# Fitting a nanobody to a charged strand on the Rho-binding antiterminator

An exposed strand offers a binder backbone hydrogen bonds, but reaching them means accommodating the side chains around it. At this site on the Rho-binding antiterminator from Sodalis, those are an awkward mix of acidic, basic and greasy groups.

Target sequence: MTMNEEYQPINCDDYDNLELACTRHWVLNLTLRNGETVTGAAREMLSRKRVEYLVIEQAGVSQDIRLDHIASFTHPELGTVVVSAE

Starting nanobody (VHH): QVQLVESGGGLVQAGGSLRLSCAASGLTDDLNGMAWFRRAPGKEREFVAAIWMVSGKTYYADSVKGRFTISRDHAKNTVSLQMNSLRPEDTAVYYCAAAWEMLASLAPLPGLYDYWGQGTRVTVSA

Predicted structure:
């Protein structure tokens, strides 16, 4: 599966749940649209050069994940949230 | 490289409404956030509202929630602040601000913003 280079905004409710995760310092399990999984602490919502990212930290290493590359994310307080387009 | 010009300020009675506009010009295509701040006489600048230019996500200070609405017109590079149910304590100079990089945790902080307008005065009479 090939991820799209052109950024596509996500549904605002899905964005709000990711922002909540950052505020609450939750550890999320992410499933990306290419099938890969990422686990880490939600740290920040970032917008740069018209692309929006979730900043995830695992074992002191941060990575910026494009919001439109996230297929779903899971936390006990949220269950599993399937990310949809705007 | 970016210039911001506010308009729409004026005198209004309590309970009334005003709409502020901020026109951005120059290298505006890479701006990721815009916001309104205000400064009342004798007070420090305080956050009013912010908008993410890509998603349209909005943030508001608690003191204005439900009364003020920030919005963006993509075609005109204009951000507006609709102010309803105005109170005398809303009297201030309102400043438009813009940021190259927008972080949710820093949106209420003046230091995030790279460009500032000259301000427009709003006076709300009792």
């Amino acid at each position: 599966m090939t991820m799209n280079e052109e950024y596509q905004p996500i549904n605002c409710d899905d964005y709000d749940n990711l922002e909540l995760a950052c505020t609450r310092h939750w550890v999320l399990n992410l499933t990306l649209r290419n099938g890969e999984t990422v686990t880490g602490a939600a740290r920040e919502m970032l917008s740069r050069k018209r692309v929006e990212y979730l900043v995830i930290e695992q074992a002191g290493v941060s990575q910026d994940i494009r919001l439109d590359h996230i297929a779903s994310f899971t936390h006990p307080e949220l269950g599993t949230v399937v990310v949809s387009a705007e | 490289q970016v210039q911001l010009v506010e308009s729409g300020g004026g005198l209004v009675q309590a309970g009334g409404s005003l709409r502020l506009s901020c026109a951005a010009s120059g290298l505006t295509d890479d701006l990721n956030g815009m916001a309104w701040f205000r400064r009342a006489p004798g007070k420090e600048r305080e956050f009013v509202a912010a908008i993410w230019m890509v998603s349209g996500k909005t943030y508001y200070a608690d003191s204005v929630k439900g009364r003020f609405t920030i919005s963006r017109d993509h075609a005109k590079n204009t951000v507006s602040l609709q102010m309803n149910s105005l109170r005398p304590e809303d009297t201030a100079v309102y400043y438009c601000a813009a940021a190259w990089e927008m972080l949710a945790s820093l949106a209420p902080l003046p230091g995030l913003y790279d460009y500032w307008g000259q301000g427009t005065r709003v006076t709300v009479s009792a």

All structures and mutation effects here were computed, not measured. Residues are numbered sequentially along each chain, without an antibody numbering scheme.

In the starting model, the binder's CDR1 loop gathered around target Arg50, CDR2 reached Glu52 and an acidic helix, and CDR3 followed the target strand from Glu44 to Arg48.

## 1. M53W

M53W improved predicted affinity for the target. In CDR2, Met53 had only grazed target Arg50, whereas tryptophan rested against it. A broad aromatic ring suits arginine's flat, positive end, which may explain the gain. This mutant became the parent sequence.

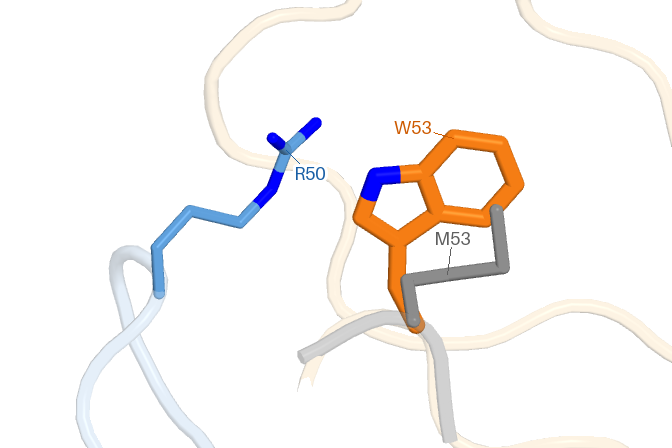
M53W beside target Arg50, with the old side chain gray, the new one orange and the target blue. The close-ups each come from a single predicted structure, whose polar contacts are dashed; the description keeps to bonds found in a majority of the models.

## 2. S105Y

Owing to S105Y, the modelled complex weakened sharply. Ser105 in CDR3 had hydrogen-bonded to target Glu44 through both backbone and side chain. The mutant could not be placed reliably, but tyrosine probably carries its hydroxyl too far out to substitute.

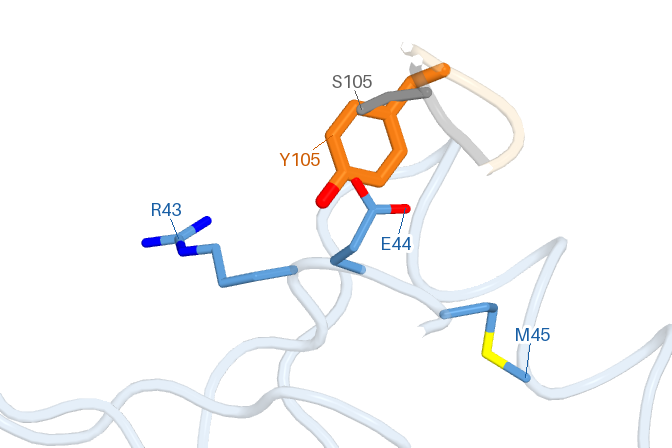
S105Y overlaid on the parent's pose, near target Arg43, Glu44 and Met45.

## 3. W52G

Carrying W52G, the binder was predicted to attach far less firmly. In the parent sequence, Trp52 of CDR2 only brushed target Tyr15, Met45, Ser47 and Glu52, so lost contacts hardly explain this. The mutant's pose was uncertain; glycine may have left the loop too flexible.

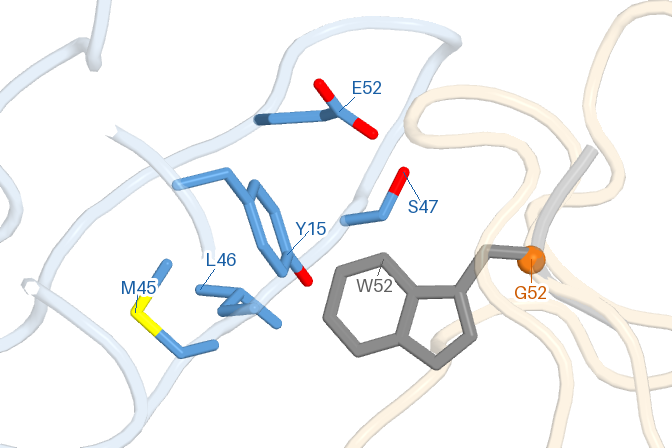
W52G overlaid on the parent's pose, near target Tyr15, Met45, Ser47 and Glu52.

## 4. N32R

N32R greatly reduced predicted affinity. Asn32 in CDR1 had nestled against target Ser47 and Arg48, hydrogen-bonding to Ser47 and the Arg50 backbone. No dependable pose emerged for arginine, which plausibly brought too much length and positive charge to an already basic turn.

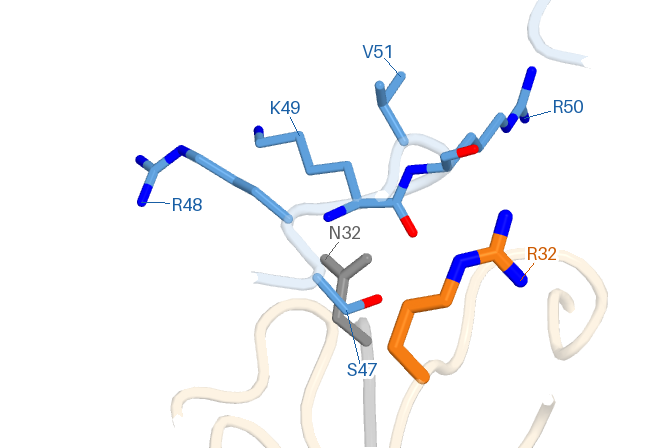
N32R with target residues Ser47 through Val51.

## 5. V54H

With V54H, the computed complex became much weaker. Val54 in CDR2 had sat among target Tyr7, Arg50 and Glu52. The mutant's arrangement was unresolved, though a larger, more polar ring may fit poorly where compact valine did.

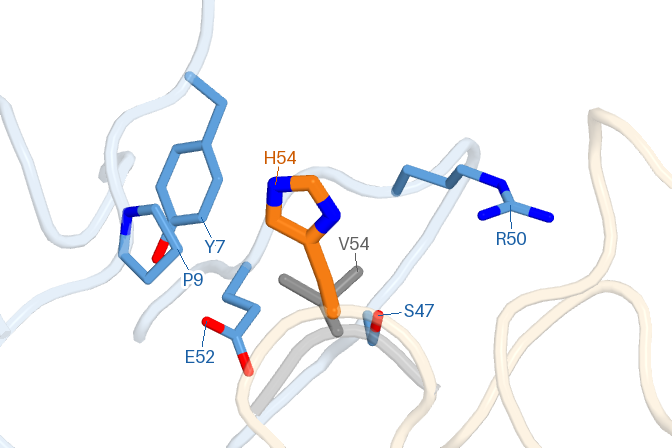
V54H among target Tyr7, Pro9, Arg50 and Glu52.

## 6. A104V

The A104V mutant was expected to hold the target less firmly. This CDR3 position kept its backbone hydrogen bonds to target Glu44 and Met45, and valine added contact with Glu19 and Met45. Elsewhere, binder Ser55 lost a backbone hydrogen bond to target Glu52, suggesting that the extra bulk nudged the interface.

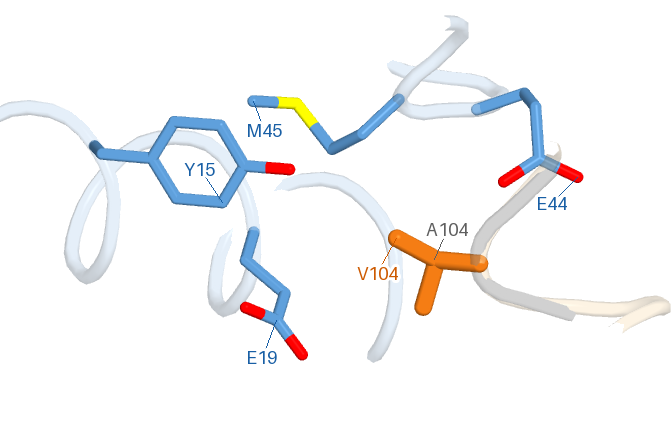
A104V near target Tyr15, Glu19, Glu44 and Met45.

## 7. W53Q

W53Q cut predicted affinity steeply. It removed the ring lying against target Arg50 and left no trustworthy pose. With both methionine and glutamine behind tryptophan, a broad aromatic face seemed to matter here.

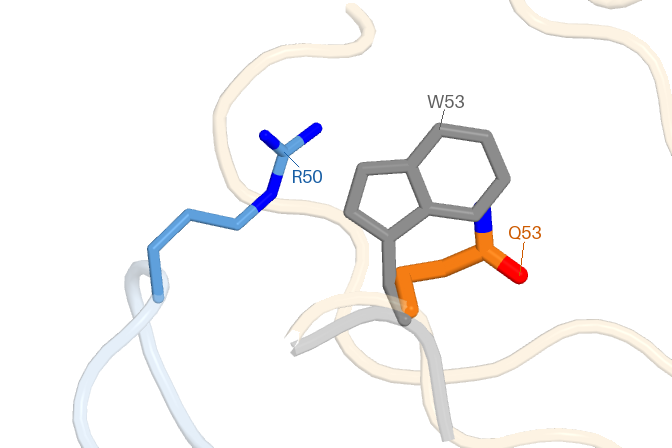
W53Q overlaid on the parent's pose, beside target Arg50.

## 8. N32P

Owing to N32P, the modelled complex weakened. The binder adopted a different pose, with proline just skimming target Tyr53 in place of asparagine's contacts at Ser47, Arg48 and Arg50. Proline cannot donate hydrogen bonds and restricts the backbone; either could have contributed.

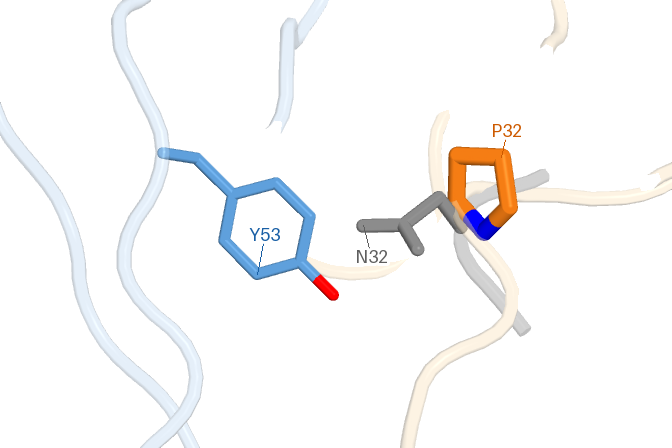
N32P near target Tyr53, with the parent overlaid on the mutant's pose.

## 9. M102S

Carrying M102S, the binder was predicted to grip much less firmly. Met102 in CDR3 had paired backbone to backbone with target Ser47. Serine could in principle do likewise, yet the mutant found no convincing placement, hinting that the larger, nonpolar side chain supported the loop.

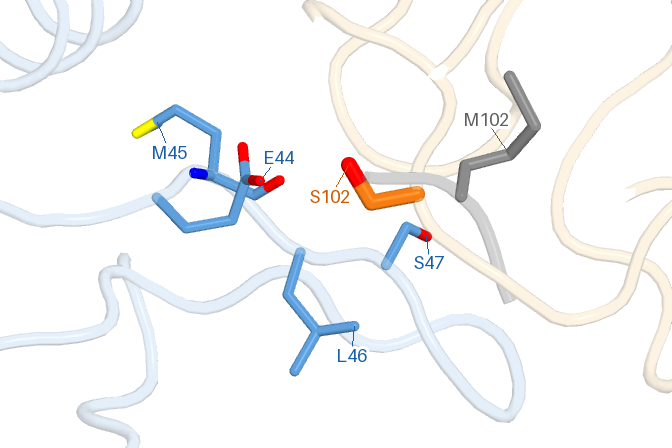
M102S overlaid on the parent's pose, along target Glu44 through Ser47.

## 10. W52I

W52I raised predicted affinity. Like tryptophan, isoleucine made only glancing contact with target Tyr15, Ser47 and Glu52. Nearby, binder Val54 gained contact with target Pro9 and binder Ser55 with target Tyr15, although binder Asn32 lost its hydrogen bond to Ser47. A smaller hydrophobe perhaps let CDR2 settle while providing support that glycine could not. The mutation joined M53W in the parent sequence.

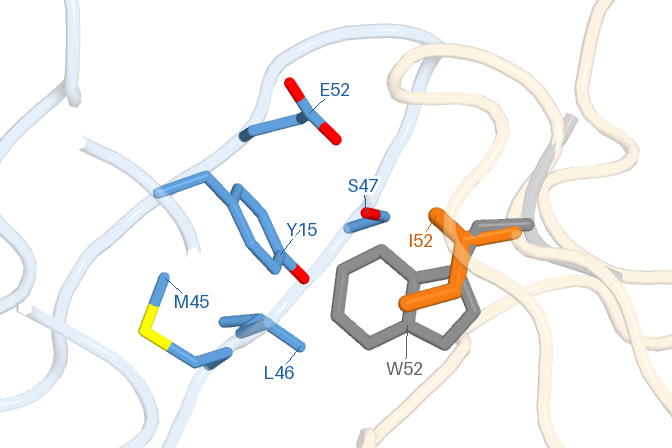
W52I near target Tyr15, Met45, Ser47 and Glu52.

## 11. N32D

With N32D, the computed complex weakened drastically. Asn32 had been lying against target Ser47 and Arg48 and hydrogen-bonding to the backbone of Lys49 and Arg50. The mutant's pose was unreliable. Aspartate has nearly the same shape but lacks the amide donor, probably needed for backbone carbonyls.

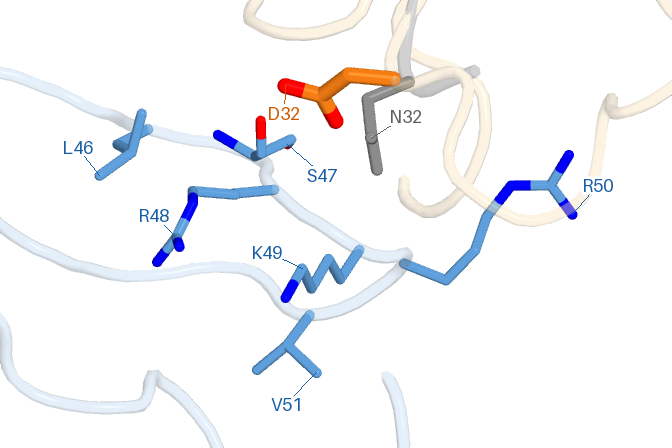
N32D overlaid on the parent's pose, with target Leu46 through Val51.

## 12. N32T

The N32T mutant was expected to attach far less firmly. It gave no clear pose to compare with asparagine's hold on the target turn. Threonine can donate a hydrogen bond, but its short, branched side chain may not reach the Lys49 and Arg50 backbone.

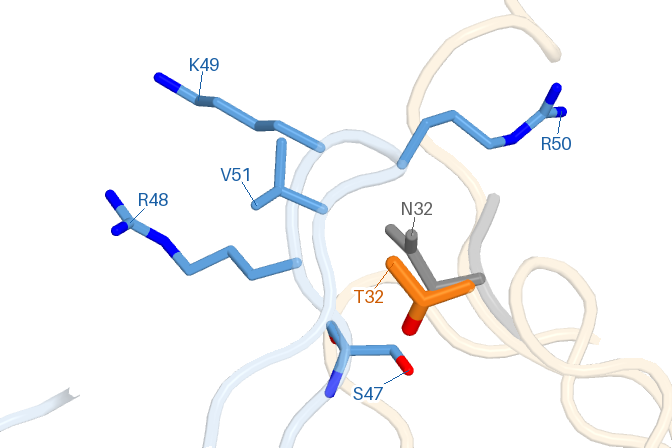
N32T overlaid on the parent's pose, with target Ser47 through Val51.

## 13. V54Y

V54Y severely lowered predicted affinity. Valine had been tucked against target Tyr7, Pro9, Arg50 and Glu52, and the mutant could not be positioned with confidence. Together with the histidine result, this suggested a space too tight for rings.

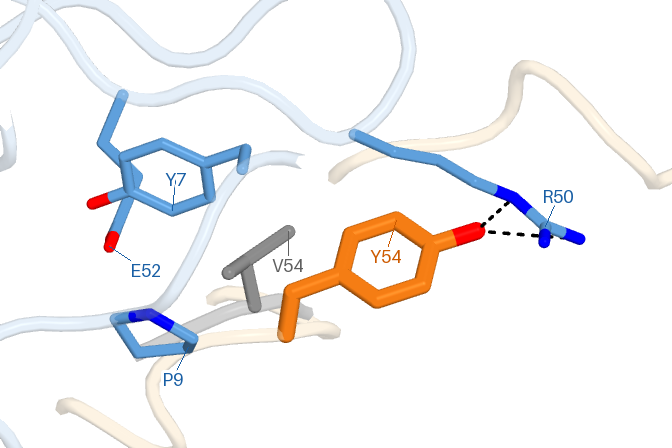
V54Y among target Tyr7, Pro9, Arg50 and Glu52.

## 14. M102F

Owing to M102F, the modelled complex strengthened greatly. Position 102 kept the same backbone pairing with target Ser47, so its own contacts do not explain the gain; phenylalanine may have braced CDR3.

Elsewhere, binder Asn32 regained its hydrogen bond to Ser47, and binder Tyr59 formed one to target Tyr15. Binder Ser55 replaced Val54 against target Pro9, giving up its Tyr15 contact and its backbone hydrogen bond to Glu52. This mutant became the parent sequence.

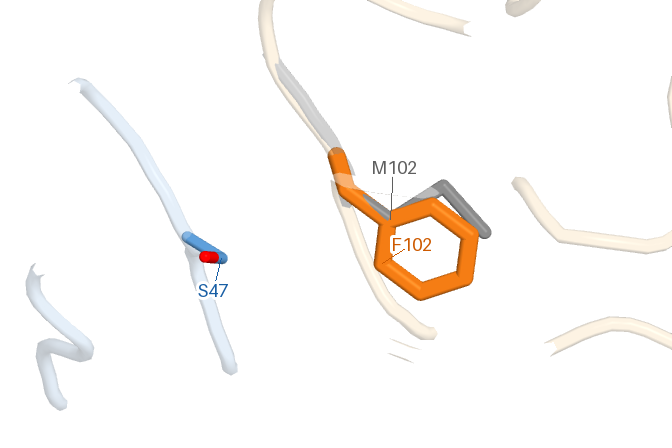
M102F beside target Ser47.

## 15. F102T

Carrying F102T, the binder was predicted to hold far less firmly. Phenylalanine's backbone had paired with target Ser47, while threonine yielded no credible pose. As with serine, a small polar side chain seemed unable to support this stretch.

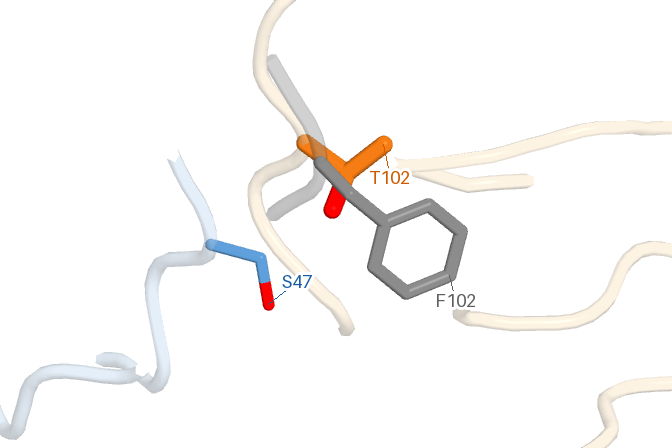
F102T beside target Ser47.

## 16. L103R

L103R left predicted affinity about where it was. In CDR3, arginine lay against target Glu44 and Leu46 just as leucine had, its long carbon stem presumably standing in for the hydrophobe. No salt bridge to Glu44 appeared, and the parent sequence kept leucine.

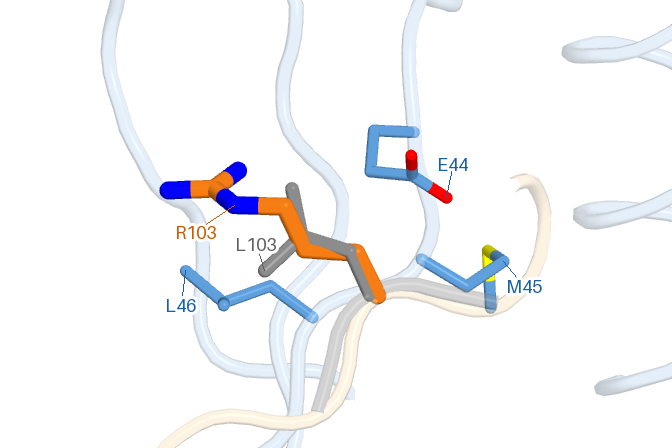
L103R along target Glu44, Met45 and Leu46.

## 17. S55R

With S55R, the computed complex became far weaker. Ser55 in CDR2 had touched target Pro9 and hydrogen-bonded to Glu52. Arginine formed a salt bridge with Glu52, leaned on Tyr15 and hydrogen-bonded to the Ile10 backbone. However, binder Asn32 and Tyr59 lost their hydrogen bonds to target Ser47 and Tyr15, respectively, and binder Val54 left target Tyr7. Accommodating arginine apparently cost more than it returned.

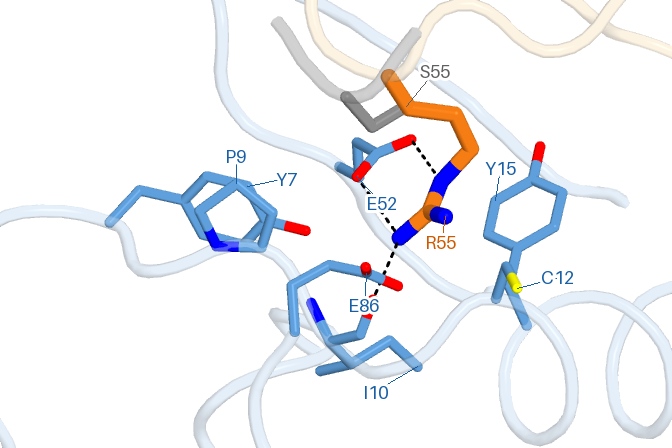
S55R among target Tyr7, Pro9, Ile10, Tyr15 and Glu52.

## 18. E101Q

The E101Q mutant was expected to attach much less firmly. Glu101 in CDR3 had rested on target Leu46 and Arg48, forming a salt bridge with the latter. Neutral glutamine instead met target Leu32 in a shifted pose, and binder Asp29, Asn32 and Ser55 lost contacts too. Since the side chains are similar in size, the charge probably anchored the pose.

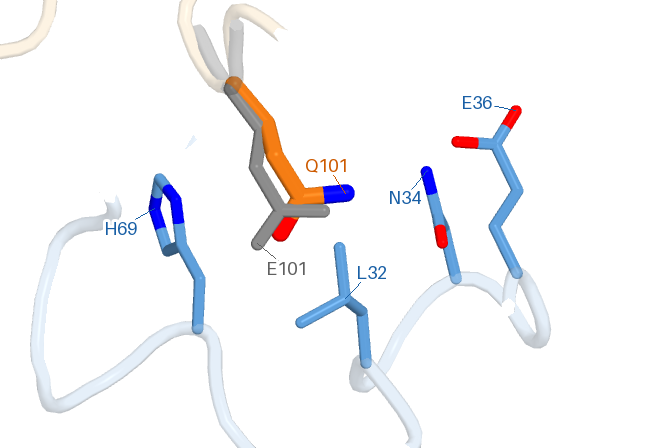
E101Q near target Leu32, Asn34, Glu36 and His69, with the parent overlaid on the mutant's pose.

## What this target wants from a binder

The best design combined W52I, M53W and M102F. It had a confidently modelled interface and was predicted to bind far better than the start.

Final sequence: QVQLVESGGGLVQAGGSLRLSCAASGLTDDLNGMAWFRRAPGKEREFVAAIIWVSGKTYYADSVKGRFTISRDHAKNTVSLQMNSLRPEDTAVYYCAAAWEFLASLAPLPGLYDYWGQGTRVTVSA

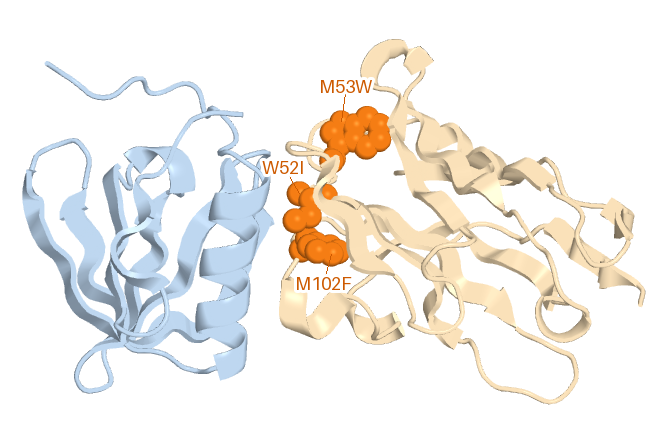
The final complex, with the target pale blue, the binder pale orange and the side chains from W52I, M53W and M102F as orange spheres.

The predictions favored an interface built on backbone hydrogen bonds, from binder Phe102, Ala104 and Ser105 to the target strand, and from binder Thr28, Asp29 and Leu31 to target Arg50. Matched charges flanked these, with binder Glu101 on target Arg48 and binder Lys57 on target Asp16 and Glu19, although Lys57 and its neighbor Tyr59 were never varied.

Among the binder side chains tried, the models preferred asparagine's amide at 32, a medium hydrophobe at 52, a broad aromatic at 53 and a large nonpolar ring at 102. They favored compact residues at 54 and 104 and small hydroxyls at 55 and 105, while 103 accepted leucine or arginine.

The changes to avoid, on these predictions, were replacing Asn32, neutralizing Glu101, stripping nonpolar bulk entirely from 52, 53 or 102, and enlarging 54, 55, 104 or 105, even when the larger side chain made new contacts of its own.